Side-chain swaps in a minibinder against ribosomal protein S18-alanine N-acetyltransferase

The target is ribosomal protein S18-alanine N-acetyltransferase from Cyanobacteriota: MPSLHLKPLTVAALPDIVELDRLCFGQLWTEDGYRRELDSPNSDVLGVFSSEAEPFFLLGFGCLWAILDEAHLTVLAVRPEYRRQGLGGLLLQTLLRSSRDRGLERATLEVSATNRAARSLYEQFGFREAGRRRAYYPNGDDALILWLSGIQKNDFLQNLDDRDRQIRARLSTLGWQI

The starting binder is: MEIIEVTGEEAEKLLEEVLKEYEIYPVDDDEIIVPAYLENKENATLRMDKNGKVTFYIYDDPRRQ

A model of the two together, with the target as the first chain:
Amino acid sequence: MPSLHLKPLTVAALPDIVELDRLCFGQLWTEDGYRRELDSPNSDVLGVFSSEAEPFFLLGFGCLWAILDEAHLTVLAVRPEYRRQGLGGLLLQTLLRSSRDRGLERATLEVSATNRAARSLYEQFGFREAGRRRAYYPNGDDALILWLSGIQKNDFLQNLDDRDRQIRARLSTLGWQI
Amino acid sequence: MEIIEVTGEEAEKLLEEVLKEYEIYPVDDDEIIVPAYLENKENATLRMDKNGKVTFYIYDDPRRQ
């Protein structure tokens, strides 16, 4: 496996973002929606690329939006064939570091109650259920509202550092140069 | 971004509306903080402090249609 590159996305990545949205969600947001996020100073749009091919291949991305003292983690997408390697965790921990750097106090997200993989990932980072909206999704699933407090605390930073080491070790074992 | 703060009787009415569709749980000691999508399609964060004071912060989410 080649090297991984984690970097902020620009409008140049817009076609790749739209493709992954379609592959992962069918179409969660419009192209214009992503363009607005890419242009916003209150948003982070972070991507992870493989360097094996030219042009570099987008494996996943995540979006964070800042309002009040809250980080809203609005998208986390990993290309299906690259799941279960730690790429989602890599994106998530990096976005949470950005939330700390922005001075935000807390993070939140919404996830389908039946999405066990995503819920497991978020729970590992300390997200807890703060609410749910009953039968929100077309398939009848509840939307769980997950909440993470204390992101400015030192023990949270230590948790991010521990998580980062675990994720990078796993990726290295799988053959990635990161 | 414009944020509208709602308190008092109007916030209590919004809370009753939210509780029709949502289950809400404390996440910190004695406090509730939950993003909510209101019946009129506005985005908000509901906050209730440890004394039971309810505040809604209403704002536009640029990612939603």
């Amino acid at each position: 496996m080649p090297s991984l590159h984690l970097k902020p996305l620009t409008v140049a990545a817009l076609p790749d973002i739209v493709e992954l949205d379609r592959l992962c969600f069918g179409q969660l947001w419009t192209e214009d929606g992503y363009r607005r996020e890419l242009d916003s100073p209150n948003s982070d749009v972070l991507g992870v690329f493989s360097s094996e091919a030219e042009p570099f291949f987008l494996l996943g991305f995540g979006c964070l939006w800042a309002i009040l003292d809250e980080a809203h983690l609005t998208v986390l997408a990993v290309r299906p064939e690259y799941r279960r390697q730690g790429l989602g965790g890599l994106l998530l921990q990096t976005l949470l570091r950005s939330s700390r750097d922005r001075g935000l106090e807390r993070a939140t997200l919404e996830v389908s109650a039946t999405n066990r993989a995503a819920r497991s990932l978020y729970e590992q980072f300390g997200f807890r259920e703060a609410g749910r909206r009953r039968a929100y999704y077309p398939n009848g699933d509840d939307a769980l509202i997950l909440w993470l407090s204390g992101i400015q605390k030192n023990d949270f930073l230590q948790n991010l550092d521990d998580r980062d080491r675990q994720i990078r070790a796993r990726l290295s074992t799988l053959g990635w140069q990161i | 971004m414009e944020i509208i703060e709602v308190t008092g009787e109007e916030a209590e009415k919004l809370l009753e509306e939210v509780l029709k569709e949502y289950e809400i749980y404390p996440v910190d000691d004695d406090e509730i903080i939950v993003p909510a999508y209101l019946e009129n399609k506005e985005n908000a964060t509901l906050r209730m402090d440890k004394n039971g004071k309810v505040t809604f912060y209403i704002y536009d989410d640029p990612r939603r249609q």

All structures and outcomes here come from computation, and none from experiment.

Design 1 carries Y22L and V27I. Binder Y22 sits on a strand against target R133 and I145, and loop residue V27 rests on target A130 and W147. Predicted affinity decreases relative to the starting binder, which remains the incumbent. I27 keeps both partners, but L22 loses I145. Tyrosine may fill this surface better than leucine, though either swap could be responsible.

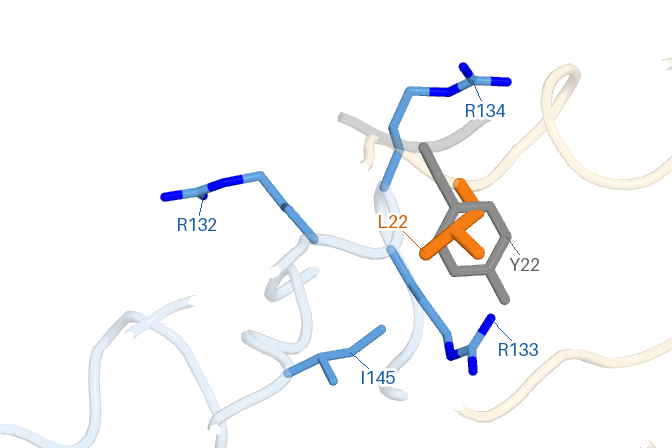
Y22L beside target R132, R133, R134 and I145, with the old side chain gray, the new one orange and target residues blue. These views use one predicted model apiece and draw its polar contacts as dashes; the text follows the consensus of the predictions, so the two can differ.

Design 2 makes the neighboring strand swaps P35A and A36V. P35 lies against target H72, T108 and I145, while A36 has no lasting target contact. The modelled complex appears more stable, and this design becomes the incumbent. A35 only grazes the proline's partners and target W147, V36 still makes no steady contact, and binder R63 gains a salt bridge to target E37. Proline fits strands poorly and valine fits them well, so a more regular strand may explain the gain.

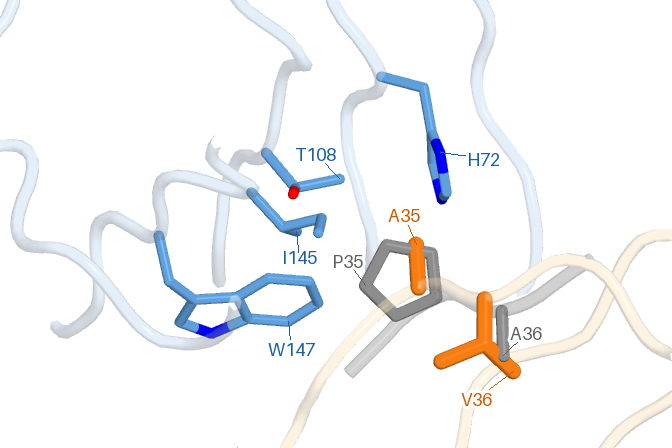
P35A and A36V with target H72, T108, I145 and W147.

Design 3 pairs I33Q with R64Y. Strand residue I33 leans on target R106 and W147, and R64, near the chain end, has no steady partner in the incumbent. The binder is predicted to bind about as before, so neither swap is kept. Q33 hydrogen bonds to R106 and stays against W147, while Y64 brushes target W29 and R36. The new polar bond may make up for lost nonpolar contact.

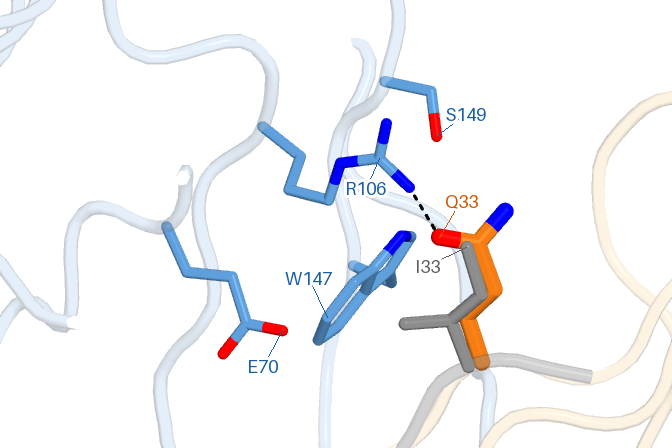
I33Q with target E70, R106, W147 and S149.

Design 4 carries E23D and V27E. On its strand, E23 pairs backbone to backbone with target R132 and forms a salt bridge with target R134, while V27 touches target A130 and W147. Taken together, the swaps appear to disfavor binding in the model. D23 preserves both interactions, whereas E27 trades its packing for a hydrogen bond to target S149. A charge in place of nonpolar contact at 27 is the likelier cost.

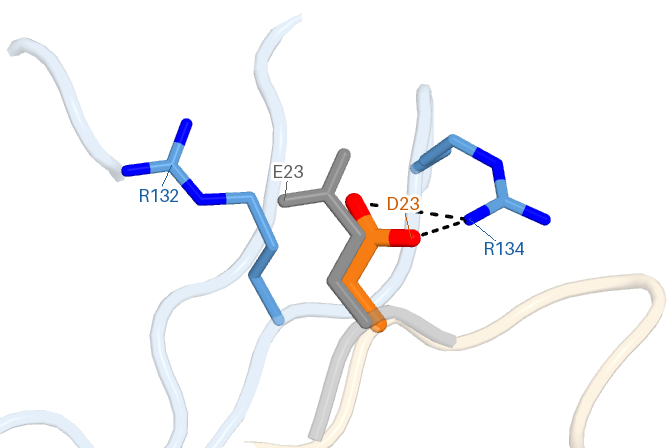
E23D with target R132 and R134.

Design 5 combines E21R and A35L. Helix residue E21 makes a backbone hydrogen bond to target R134, and A35 lightly touches target H72, T108, I145 and W147. The thing to know about this pair is that it greatly weakens the predicted interaction. R21 keeps the backbone bond, and L35 lies against target E110 and R133 instead. Leucine may be too bulky for the alanine's spot, and arginine may be unwelcome beside the target's run of arginines.

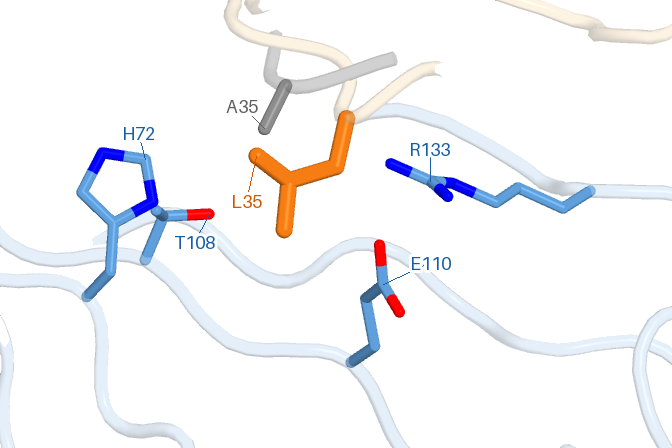
A35L with target H72, T108, E110 and R133.

Design 6 makes M1F and V34I. Terminal M1 rests on target W65 and I67, and strand residue V34 on target A130 and I145. Computed affinity is roughly maintained, and the incumbent stays. F1 exchanges W65 for target N42, and I34 adds target G131 to its contacts. Both positions seem to tolerate these modest changes in nonpolar shape.

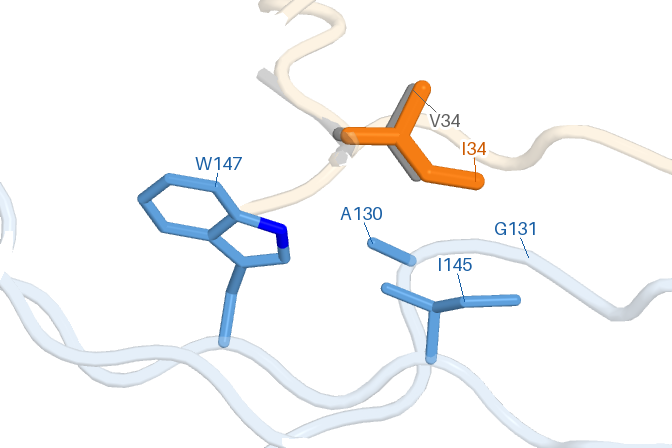
V34I with target A130, G131, I145 and W147.

Design 7 carries Y22M and R47Y. In the incumbent, Y22 hydrogen bonds to target R133 as well as packing against it and I145. Strand residue R47 forms salt bridges with target D69 and E70. With these swaps, the modelled complex appears far less stable. M22 touches target G131 and R133 but loses I145 and the hydrogen bond, and Y47 finds no steady partner. Leaving the acidic pair without its countercharge probably hurts, though the two losses cannot be separated.

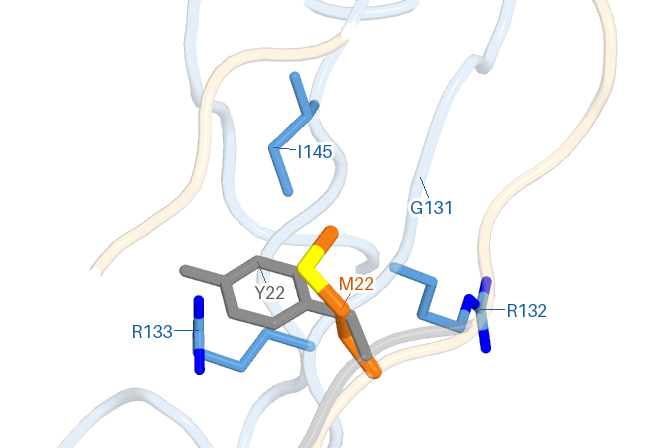
Y22M with target G131, R132, R133 and I145.

Design 8 joins M1F to Y59S. Both M1 and strand residue Y59 cover target W65 and I67. The binder is now expected to bind much less readily. S59 has no steady contact, F1 only skims target N42, and binder D61 and P62 come away from W65. Since M1F is tolerated in design 6, the likely cause is removal of the ring that covers this nonpolar patch from position 59.

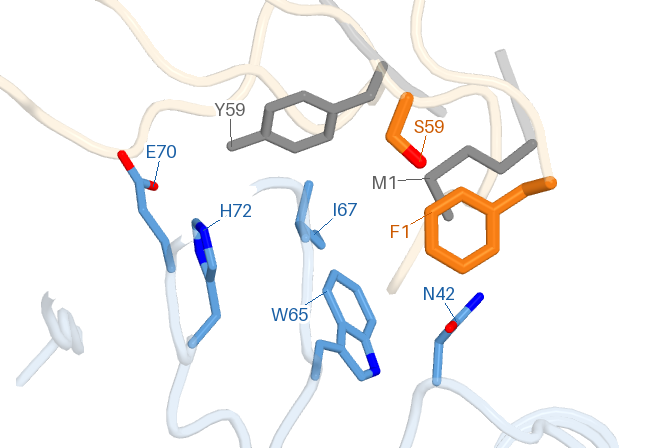
M1F and Y59S with target N42, W65, I67, E70 and H72.

Design 9 carries M1E and Y37V. M1 touches target W65 and I67, and strand residue Y37 meets target Y136. Together, the swaps appear about neutral for predicted binding and are not kept. E1 just reaches target N42, V37 grazes target R133 and Y136, and binder R63 loses its salt bridge. The packing at positions 1 and 37 therefore seems to contribute little.

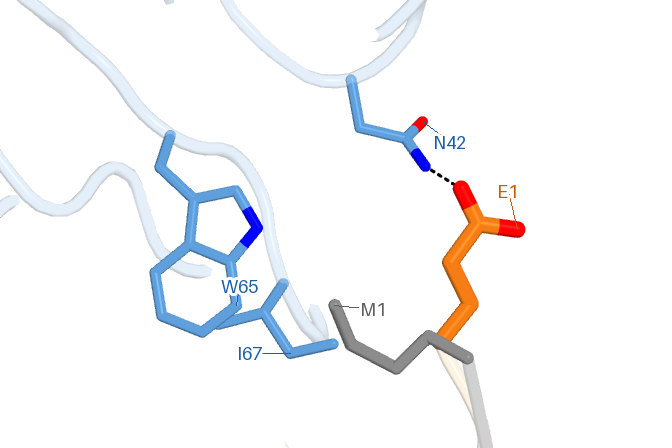
M1E with target N42, W65 and I67.

Design 10 pairs Y22D with R63H. Y22 lies on target R133 and I145. Loop residue R63 rests on target W29, forms a salt bridge with E37 and hydrogen bonds to T74. This pair sharply weakens the computed interaction. D22 retains only packing on R133, while H63 keeps W29 and hydrogen bonds to E37 but loses the salt bridge and T74. Both replacements may be too short to span their sites, and an acid near R133 does not rescue the design.

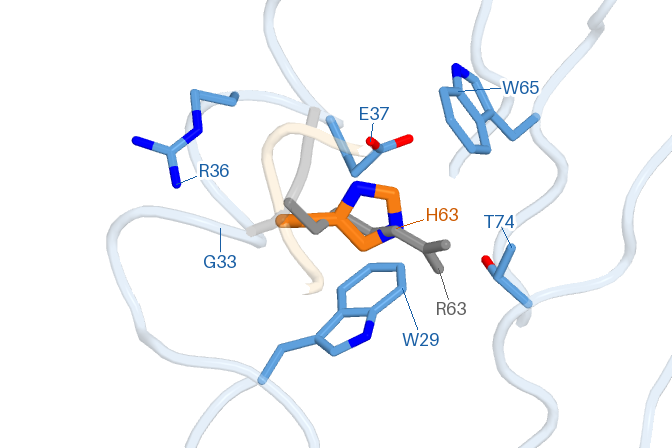
R63H with target W29, G33, R36, E37, W65 and T74.

Design 11 combines Y22L and V34F. The old residues share target I145, with Y22 also touching target R133 and V34 touching A130. Predicted affinity falls far below the incumbent's. L22 makes only glancing contact with target R132, R133 and I145, while F34 keeps the valine's partners. The large ring at 34 may crowd the shared surface, adding to the loss of tyrosine.

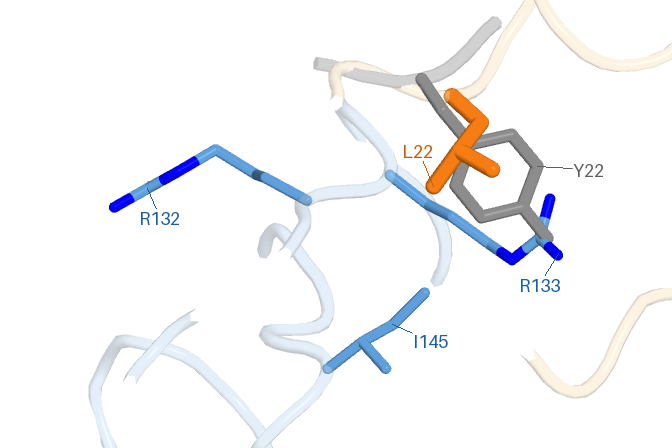
Y22L with target R132, R133 and I145.

Design 12 makes E21D and Y22F. E21 bonds through its backbone to target R134, and Y22 packs against target R133 and I145 with a hydrogen bond to R133. The modelled complex appears less stable than the incumbent. The backbone bond and ring packing survive, but the bond to R133 goes. The missing hydroxyl is a tempting explanation, yet design 6 loses the same bond at no evident cost, so the contacts do not settle this result.

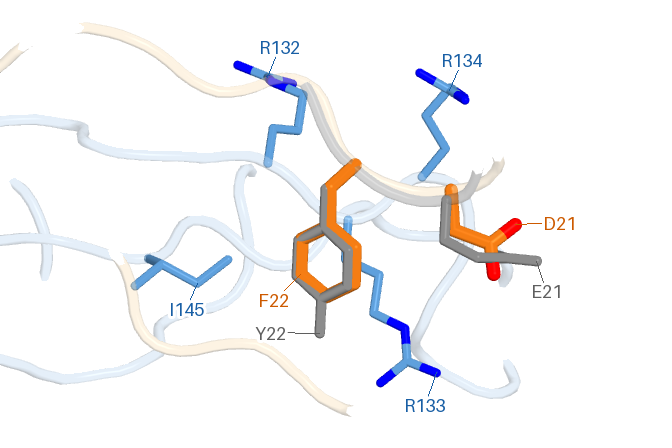
Y22F and E21D with target R132, R133, R134 and I145.

Design 13 carries Y25D and I33Y. Strand residue Y25 lies across target E129, A130 and G131 and pairs with the A130 backbone, while I33 touches target R106 and W147. The binder is predicted to bind far less readily. Y33 keeps both partners. D25 holds the backbone bond but loses the packing and puts a negative charge near E129, so repulsion and lost surface probably act together.

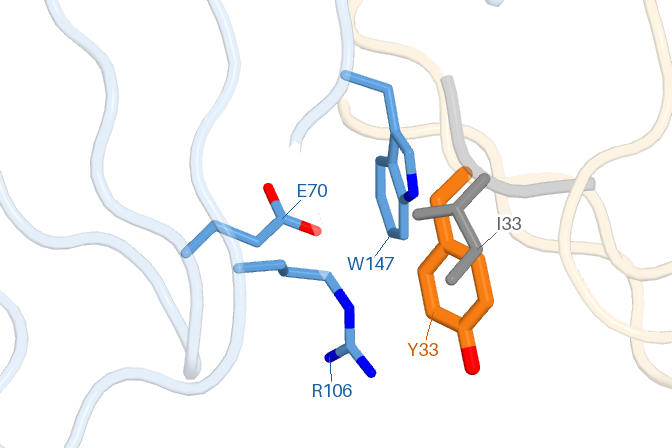
I33Y with target E70, R106 and W147.

Design 14 pairs V27K with Y59M. V27 sits on target A130 and W147, and Y59 on target W65 and I67. Taken together, the swaps appear to strongly disfavor binding in the model. K27 loses A130, while M59 retains both partners. As in design 4, a charge at 27 may suit the nonpolar site poorly, and flexible methionine may be a poor substitute for a flat ring.

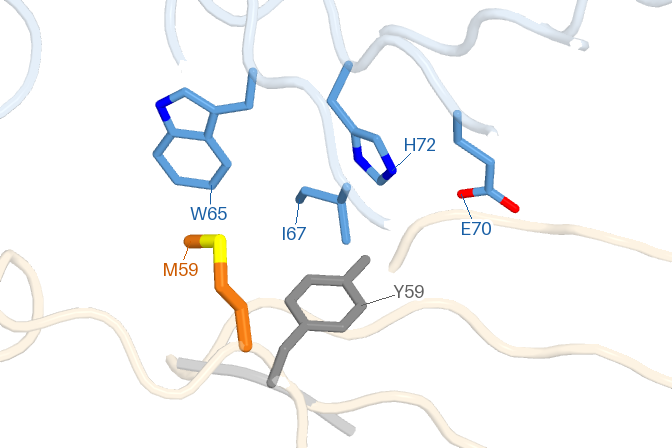
Y59M with target W65, I67, E70 and H72.

Design 15 combines I33Q and D60E. I33 leans on target R106 and W147, and loop residue D60 only brushes target W65. The thing to know about this pair is that it strengthens the predicted interaction, making it the incumbent. Q33 hydrogen bonds to R106 while packing against both partners, E60 still only brushes W65, and binder Y37 gains contact with target E110. Glutamine plausibly suits this partly polar site, but I33Q brings no gain alongside R64Y in design 3, so neither swap can take sole credit.

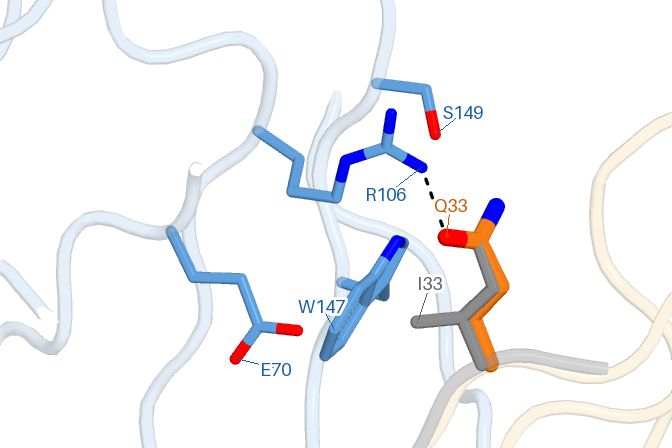
I33Q with target E70, R106, W147 and S149.

The best design overall is design 15, which carries I33Q, P35A, A36V and D60E and is predicted to bind far better than the start: MEIIEVTGEEAEKLLEEVLKEYEIYPVDDDEIQVAVYLENKENATLRMDKNGKVTFYIYEDPRRQ

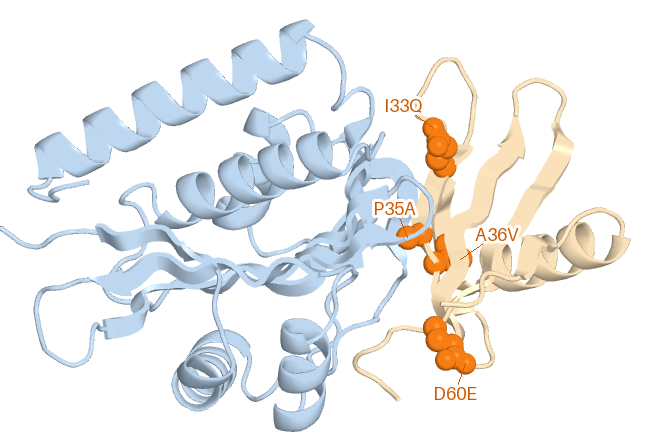
The whole final complex, with the target pale blue, the binder pale orange and the side chains that differ from the start as orange spheres.

The predictions favor a binder strand that pairs with the target backbone at A130 and R132, with tyrosines at binder positions 22 and 25, glutamate at 23 facing target R134, and valine at 27 against target A130 and W147. They also favor an aromatic ring at 59 over target W65 and I67, arginine at 47 for target D69 and E70, and arginine at 63 for target E37 and T74. Along binder positions 33 to 36, the preferred run is glutamine, a modest branched side chain, alanine and valine, accompanied by glutamate at 60. Positions 1, 37 and 64 appear more forgiving.

The predictions disfavor charge at 27, an acid at 25 beside target E129, much added bulk at 34 or 35, and the replacements tried for binder Y22, R47, Y59 and R63. Because every design changes two residues, each of these single-position preferences remains an inference.